Biochemist: How does a small protein grip a patch of exposed aromatic and methionine side chains ringed by lysines and arginines? That is the problem at this site on the bacterial molybdopterin synthase catalytic subunit.

The target sequence is: MKRHLILTPDPIDEAALIAGRSMSHGMGAVIIFLGVVRGTEGEATIAAIDYEAFQKMAERQFGLLFDQMEKRWPIESVSLVHRVGVVRVNEASLWVEIVAPHRGEAFAACQWLIDEMKRVVPIWKKPLTGEGPADTVGEGEKGKGGKGDRRGVK

The starting minibinder, 63 residues long, is: MLVQEYIFEDKNGIEFSVKIYRDGDEVYYELYNTENLSEEEKEEPREFGEKSVEKIKLGIRRI

Structure prediction before any mutation:
């Protein structure tokens, strides 16, 4: 099984990931899952999520998951990109691509990997509302929003 | 109570763990099955345990 793992602060370049795919003639399924930051976290409205990884342990845990995946399904390749740092609403934070002979194993392996990584991979998420206790969004001193706005209003 | 558990492998493939507990207002970690690790080998799991406790105290959740 071919493996590709990236933890990166950079935006996910989907076109480059698609262009870089290689696929043997016996493969009949590609599944792609995009994890996208939503504008809500629980009941709160958010502007972004700040992701932090314990890099070495995250890489080790992904390696163990890929070992288990290889034993369970006839996967040709897995490609996983997770962003670290600040990811804004409607930006993708996760790309998972699985190449397999048939759709059944592609779907099963993809769902299993995503469920397991949330259980065992040390990546933390901190929702950001833009209403921090210090300076607001990007000004270097106390900013003030317009009247009736949620941000910068005092 | 136990709120998180992470399983590690040593250089010999033997499993050990970091367990994160909450007991009232206290959040702490413990290392399990680490009696055969050197102090140097315990540095990474201790750093991880401390960081995990910090995240819980700050209300910062996993993905």
């Amino acid at each position: 099984m071919k493996r590709h793992l990236i933890l990166t602060p950079d935006p996910i370049d989907e076109a480059a990931l698609i262009a870089g795919r290689s696929m043997s003639h016996g493969m009949g399924a590609v599944i792609i899952f995009l994890g996208v930051v939503r504008g809500t976290e629980g009941e709160a409205t958010i502007a972004a999520i700040d992701y932090e990884a314990f890099q070495k342990m995250a890489e080790r845990q992904f390696g163990l998951l890929f070992d288990q995946m290889e034993k369970r399904w006839p996967i040709e390749s897995v490609s996983l990109v997770h962003r670290v740092g600040v990811v804004r609403v409607n930006e993708a934070s996760l790309w998972v691509e699985i190449v397999a002979p048939h759709r059944g194993e592609a779907f099963a392996a993809c769902q299993w990997l995503i469920d397991e990584m949330k259980r065992v991979v040390p990546i933390w998420k901190k929702p950001l509302t833009g209403e921090g206790p210090a300076d607001t969004v990007g000004e270097g001193e106390k900013g003030k929003g317009g009247k009736g706005d949620r941000r910068g209003v005092k | 109570m136990l709120v998180q558990e992470y399983i590690f492998e040593d250089k010999n493939g033997i499993e050990f763990s970091v367990k994160i507990y909450r007991d009232g207002d206290e959040v702490y970690y413990e290392l399990y099955n680490t009696e055969n690790l050197s102090e140097e080998e315990k540095e990474e799991p201790r750093e991880f345990g401390e960081k995990s406790v910090e995240k819980i105290k700050l209300g910062i959740r996993r993905i």

Structural biologist: It lays a helix across target F54 and W124, while its tail pairs backbone to backbone with target I123 and K125. All the structures and effects here are computed predictions, untested by experiment. Each step alters the best design so far, the template.

Biochemist: Binder Y6 rests on target P122, and binder E47 on target F54. What does Y6F+E47I do?

Structural biologist: Predicted binding is weaker, with no reliable pose. Losing the strand's hydroxyl or the helix's charge could be responsible.

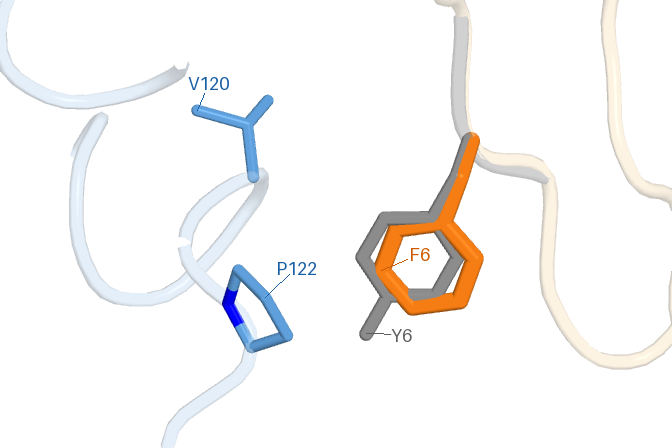
Y6F overlaid on the earlier pose near target V120 and P122, with the old side chain gray, the new orange and target residues blue. These views use one predicted model apiece and draw its polar contacts as dashes; only those that persist from model to model count as bonds in the text.

Biochemist: And E9D, at a first-strand position with no steady target contact?

Structural biologist: It is predicted to be harmless, but no gain, so the template stays. The pose shifts, and the shorter acid only grazes target L64.

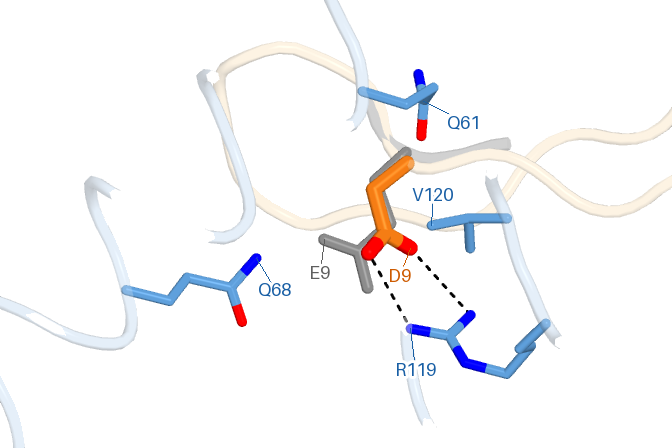
E9D with target Q61, Q68, R119 and V120, the old binder overlaid on the new pose.

Biochemist: Binder I7 brushes target Q61, while R62 in the tail touches target W124 and hydrogen-bonds to the R119 backbone. What about I7P+R62K?

Structural biologist: The pair is expected to enhance affinity and becomes the template. In a shifted pose, P7 meets target V120 and its backbone bonds to Q61. K62 adds a bond to the target K118 backbone, and binder E30 pairs with target R150. Either substitution could account for the gain.

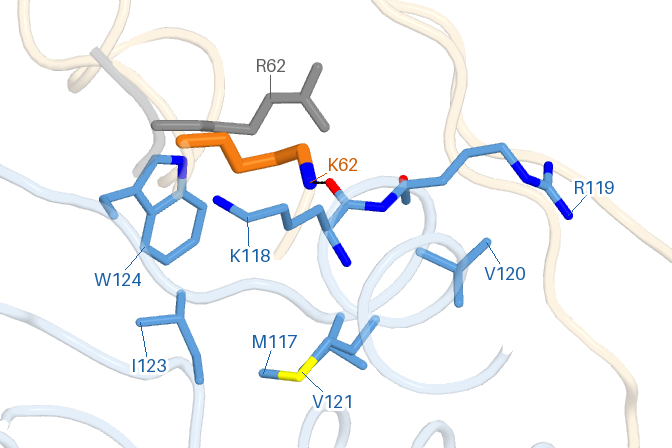
R62K with target M117 to V121, I123 and W124, the old binder overlaid on the new pose.

Biochemist: On the helix, E44 touches target F54 and M57 and pairs with R60; binder K55 pairs with target E52 and touches W124. How does E44D+K55L fare?

Structural biologist: It is expected to be a weaker binder. The pose moves and D44 pairs with target K56 instead. L55 still reaches W124 but cannot form the salt bridge, which may be the cost.

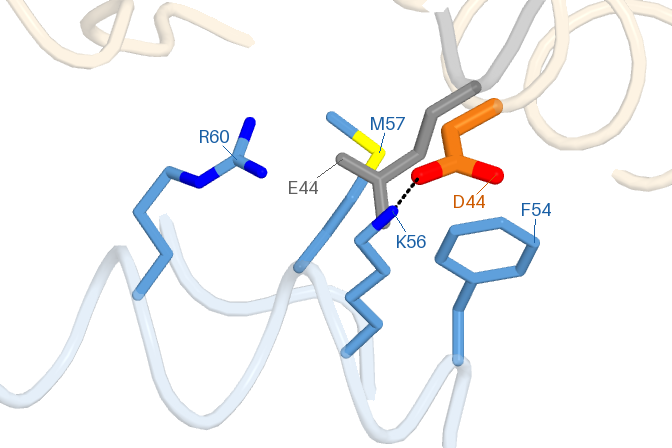
E44D with target F54, K56, M57 and R60.

Biochemist: Binder loop residue N33 skims target G152, and terminal I63 lies against target Y51, K118 and I123. What of N33Q+I63E?

Structural biologist: That is predicted to be harmful. Q33 skims target R151 and E63 gains polar bonds to target H82 and K118, but salt bridges to target R150 and E52 disappear. The terminal site may prefer a nonpolar group.

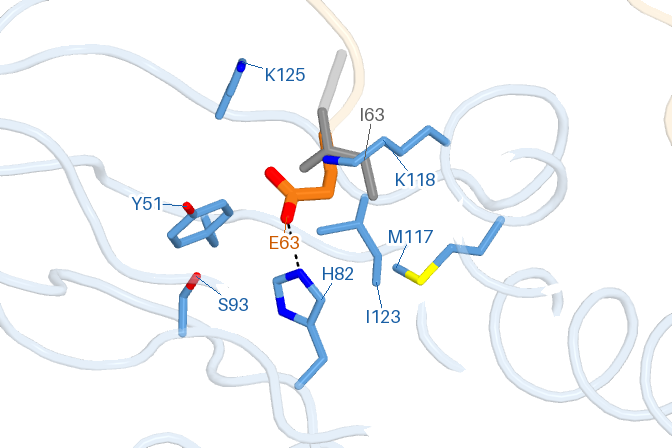
I63E with target Y51, H82, K118 and I123.

Biochemist: Binder R61 pairs with target K125 through its backbone. What does R61I do alone?

Structural biologist: Predicted binding is far weaker, and no dependable pose emerges. Perhaps branching so near the backbone hinders the tail's fit, though the contacts don't show why.

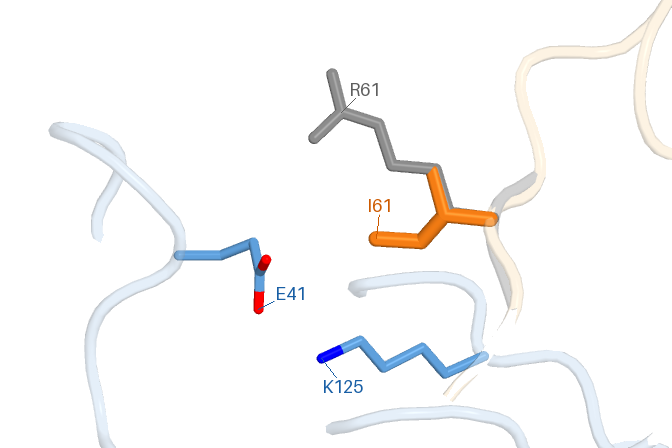
R61I with target E41 and K125.

Biochemist: F48L+R61A changes that position along with helix residue F48, which sits on target F54, M57, P122 and W124. What happens?

Structural biologist: This is expected to be a much stronger binder, and is the new template. L48 still covers F54, M57 and P122, and A61 keeps the backbone pairing. Smaller side chains may settle more easily, but neither substitution is tried alone.

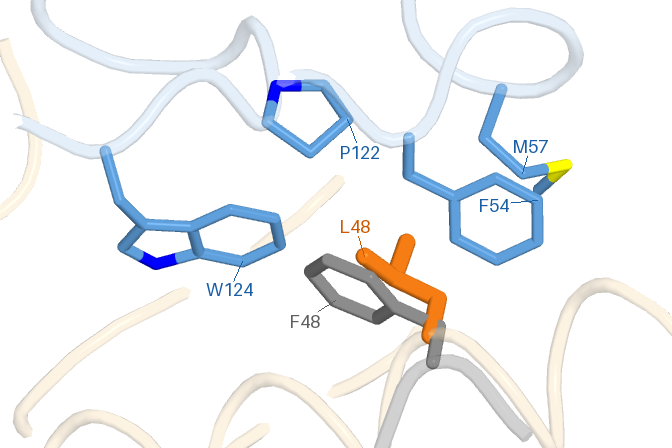
F48L with target F54, M57, P122 and W124.

Biochemist: Binder E44 now touches target F54 and M57 and pairs with K56. What about E44D by itself?

Structural biologist: It is predicted to be advantageous and is carried forward. D44 keeps K56 and M57, while binder Y29 gains backbone pairing with target R150. The shorter acid may hold its salt bridge more neatly. That casts suspicion on K55L in the earlier pair, although the template differs.

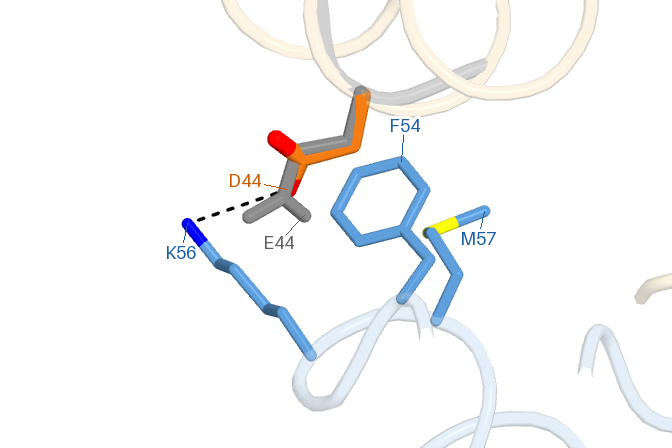
E44D with target F54, K56 and M57, the old binder overlaid on the new pose.

Biochemist: Y29, on the binder's third strand, pairs with the backbone of target G148 and R150 and touches D149. Helix residue E54 grazes target K144 and G145. And Y29H+E54W?

Structural biologist: It is expected to reduce affinity sharply, leaving no trustworthy pose. Lost tyrosine packing and tryptophan's bulk are both plausible causes.

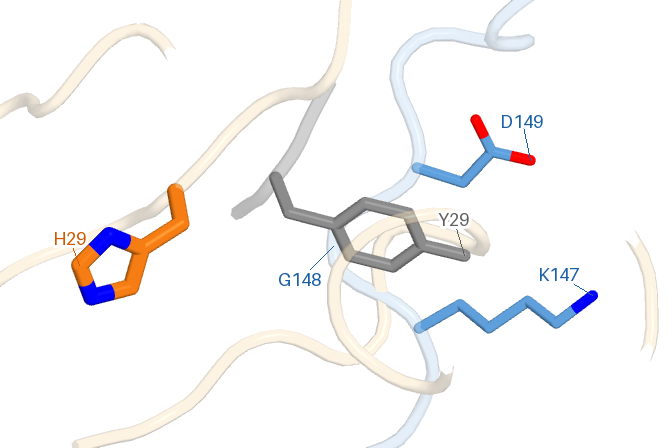
Y29H overlaid on the earlier pose near target K147, G148 and D149.

Biochemist: What if D44L replaces the acid lying against target K56 and M57?

Structural biologist: Predicted binding is weaker. Leucine touches both, plus target F54, but forms no salt bridge. Charge seems to matter more here than added nonpolar contact.

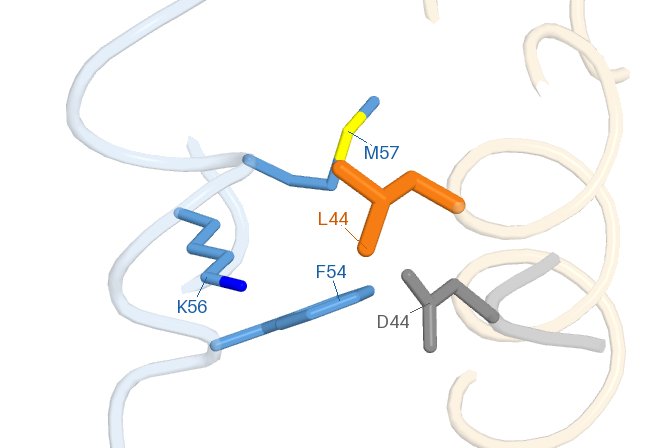
D44L with target F54, K56 and M57.

Biochemist: And D44F+E50Y, which also changes the helix acid paired with target K147?

Structural biologist: Together they are predicted to be severely damaging. The pose is uncertain, but removing partners for two target lysines is a likely reason.

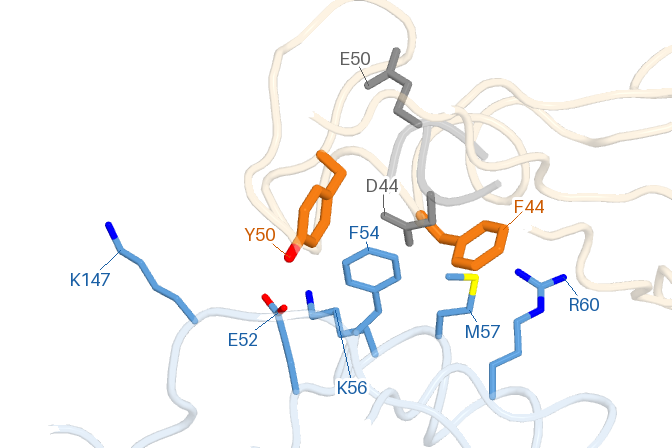
D44F+E50Y with target F54, K56, M57 and K147.

Biochemist: Helix residue P45 leans on target M57, and binder A61 pairs with target K125. What comes of P45A+A61E?

Structural biologist: Predicted binding is about the same, so the template stands. A45 nearly loses M57, and E61 keeps its backbone bond but approaches the like charge of target E41. New salt bridges from binder E40 and E41 to target K56 and R60 may compensate.

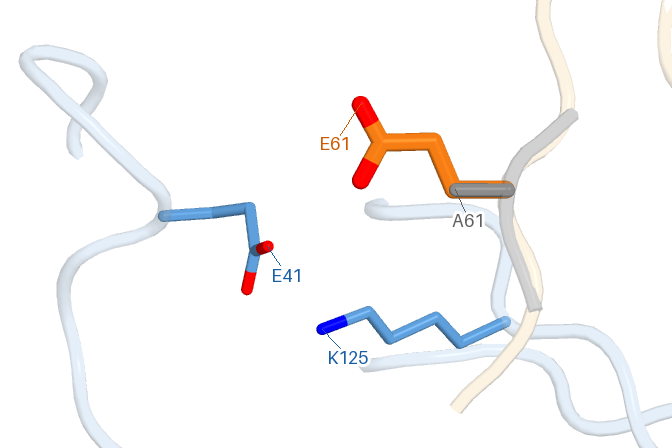
A61E with target E41 and K125.

Biochemist: On the helix, R46 has no steady partner and K51 lies over target F54. What about R46Q+K51W?

Structural biologist: That variant is expected to be a far weaker binder, with no credible pose. Tryptophan may crowd F54, though its effect isn't isolated.

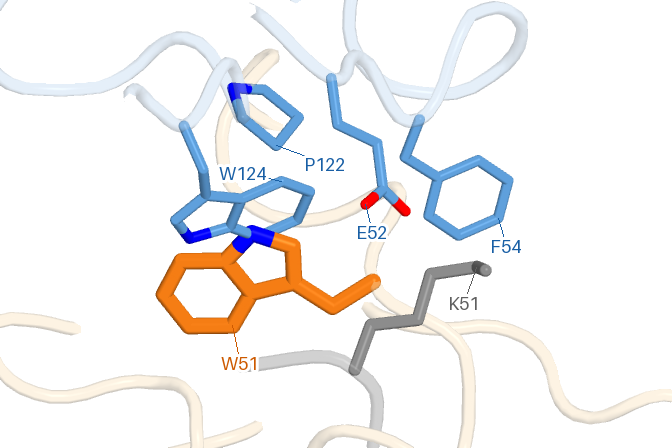
K51W overlaid on the earlier pose near target E52, F54, P122 and W124.

Biochemist: L58K+A61E joins a helix position lacking steady contact to the backbone partner of target K125. How does it compare?

Structural biologist: It is predicted to be tolerated, without displacing the template. K58 finds no partner, and E61 again keeps the backbone bond, which probably matters more than its charge.

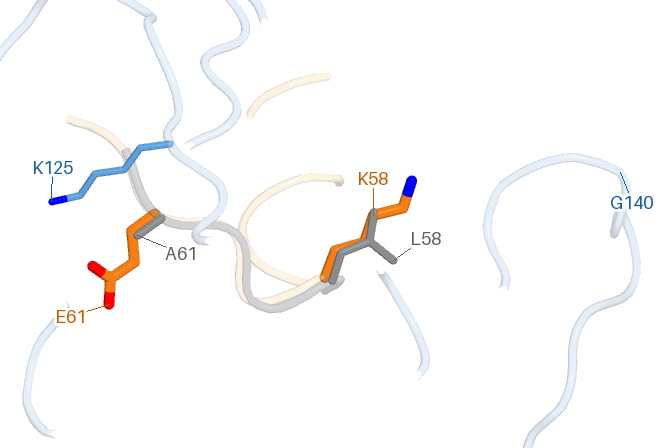
L58K+A61E with target K125 and G140.

Biochemist: What does K51F+E54Y do, where the lysine covers target F54 and the glutamate brushes target K144 and G145?

Structural biologist: It is expected to reduce affinity greatly. No pose is reliable, so I can only infer that this stretch of helix accommodates aromatic rings poorly.

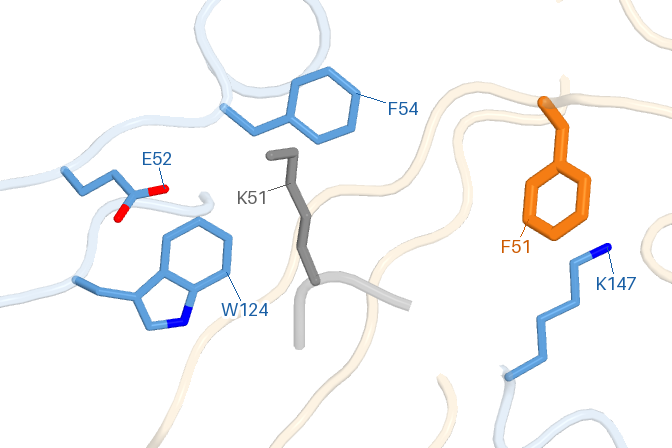
K51F overlaid on the earlier pose near target E52, F54, W124 and K147.

Biochemist: And P45V+I63F, changing the proline on target M57 and the isoleucine against target Y51, K118 and I123?

Structural biologist: Predicted binding is essentially unchanged, and the template stays. F63 also reaches target H82, M117, V121 and K125, but V45 hardly meets M57 and binder Y29 loses its bond to target R150. Gains and losses may cancel.

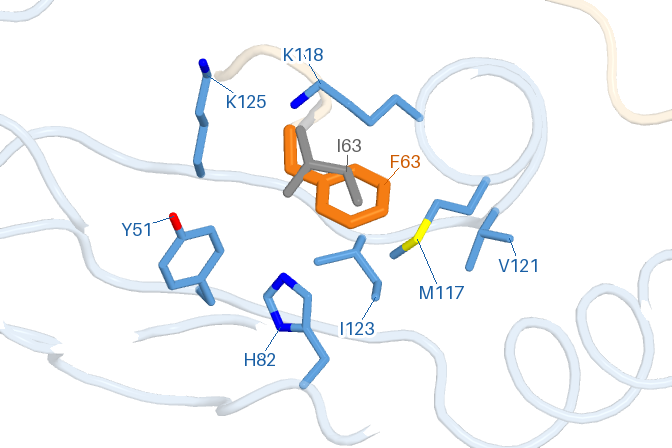
I63F with target Y51, H82, M117, K118, V121, I123 and K125.

Biochemist: Which design comes out best overall?

Structural biologist: The one carrying I7P+E44D+F48L+R61A+R62K, which is expected to be a much stronger binder than the start.

Its sequence is: MLVQEYPFEDKNGIEFSVKIYRDGDEVYYELYNTENLSEEEKEDPRELGEKSVEKIKLGIAKI

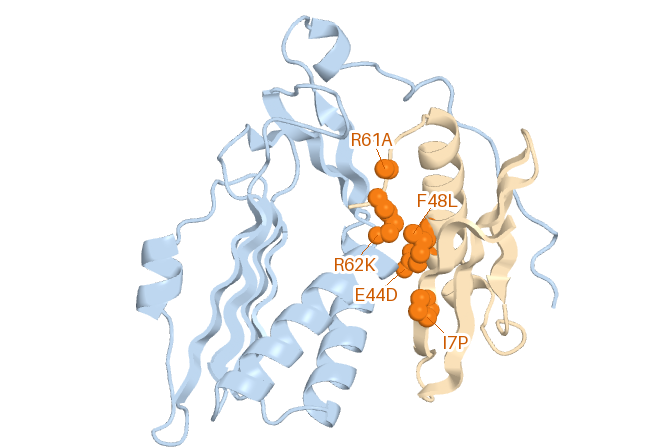
The whole final complex, target pale blue and binder pale orange, with side chains that differ from the start as orange spheres.

Biochemist: So what does this target want from a binder?

Structural biologist: The predictions favor a compact nonpolar center, with binder L48 on target F54, M57, P122 and W124, flanked by binder Y6 and P7 on target V120. Around it they favor complementary charges: a short acid at 44 for target K56 and, less certainly, binder E50 for target K147 and binder K55 for target E52.

They also favor a tail whose backbone pairs with target I123 and K125, with alanine or glutamate at 61, lysine at 62 and a nonpolar residue at 63. They disfavor isoleucine at 61 and nonpolar replacements at 44. Aromatic rings at 50, 51 and 54 also look best avoided, though each appears only alongside another substitution.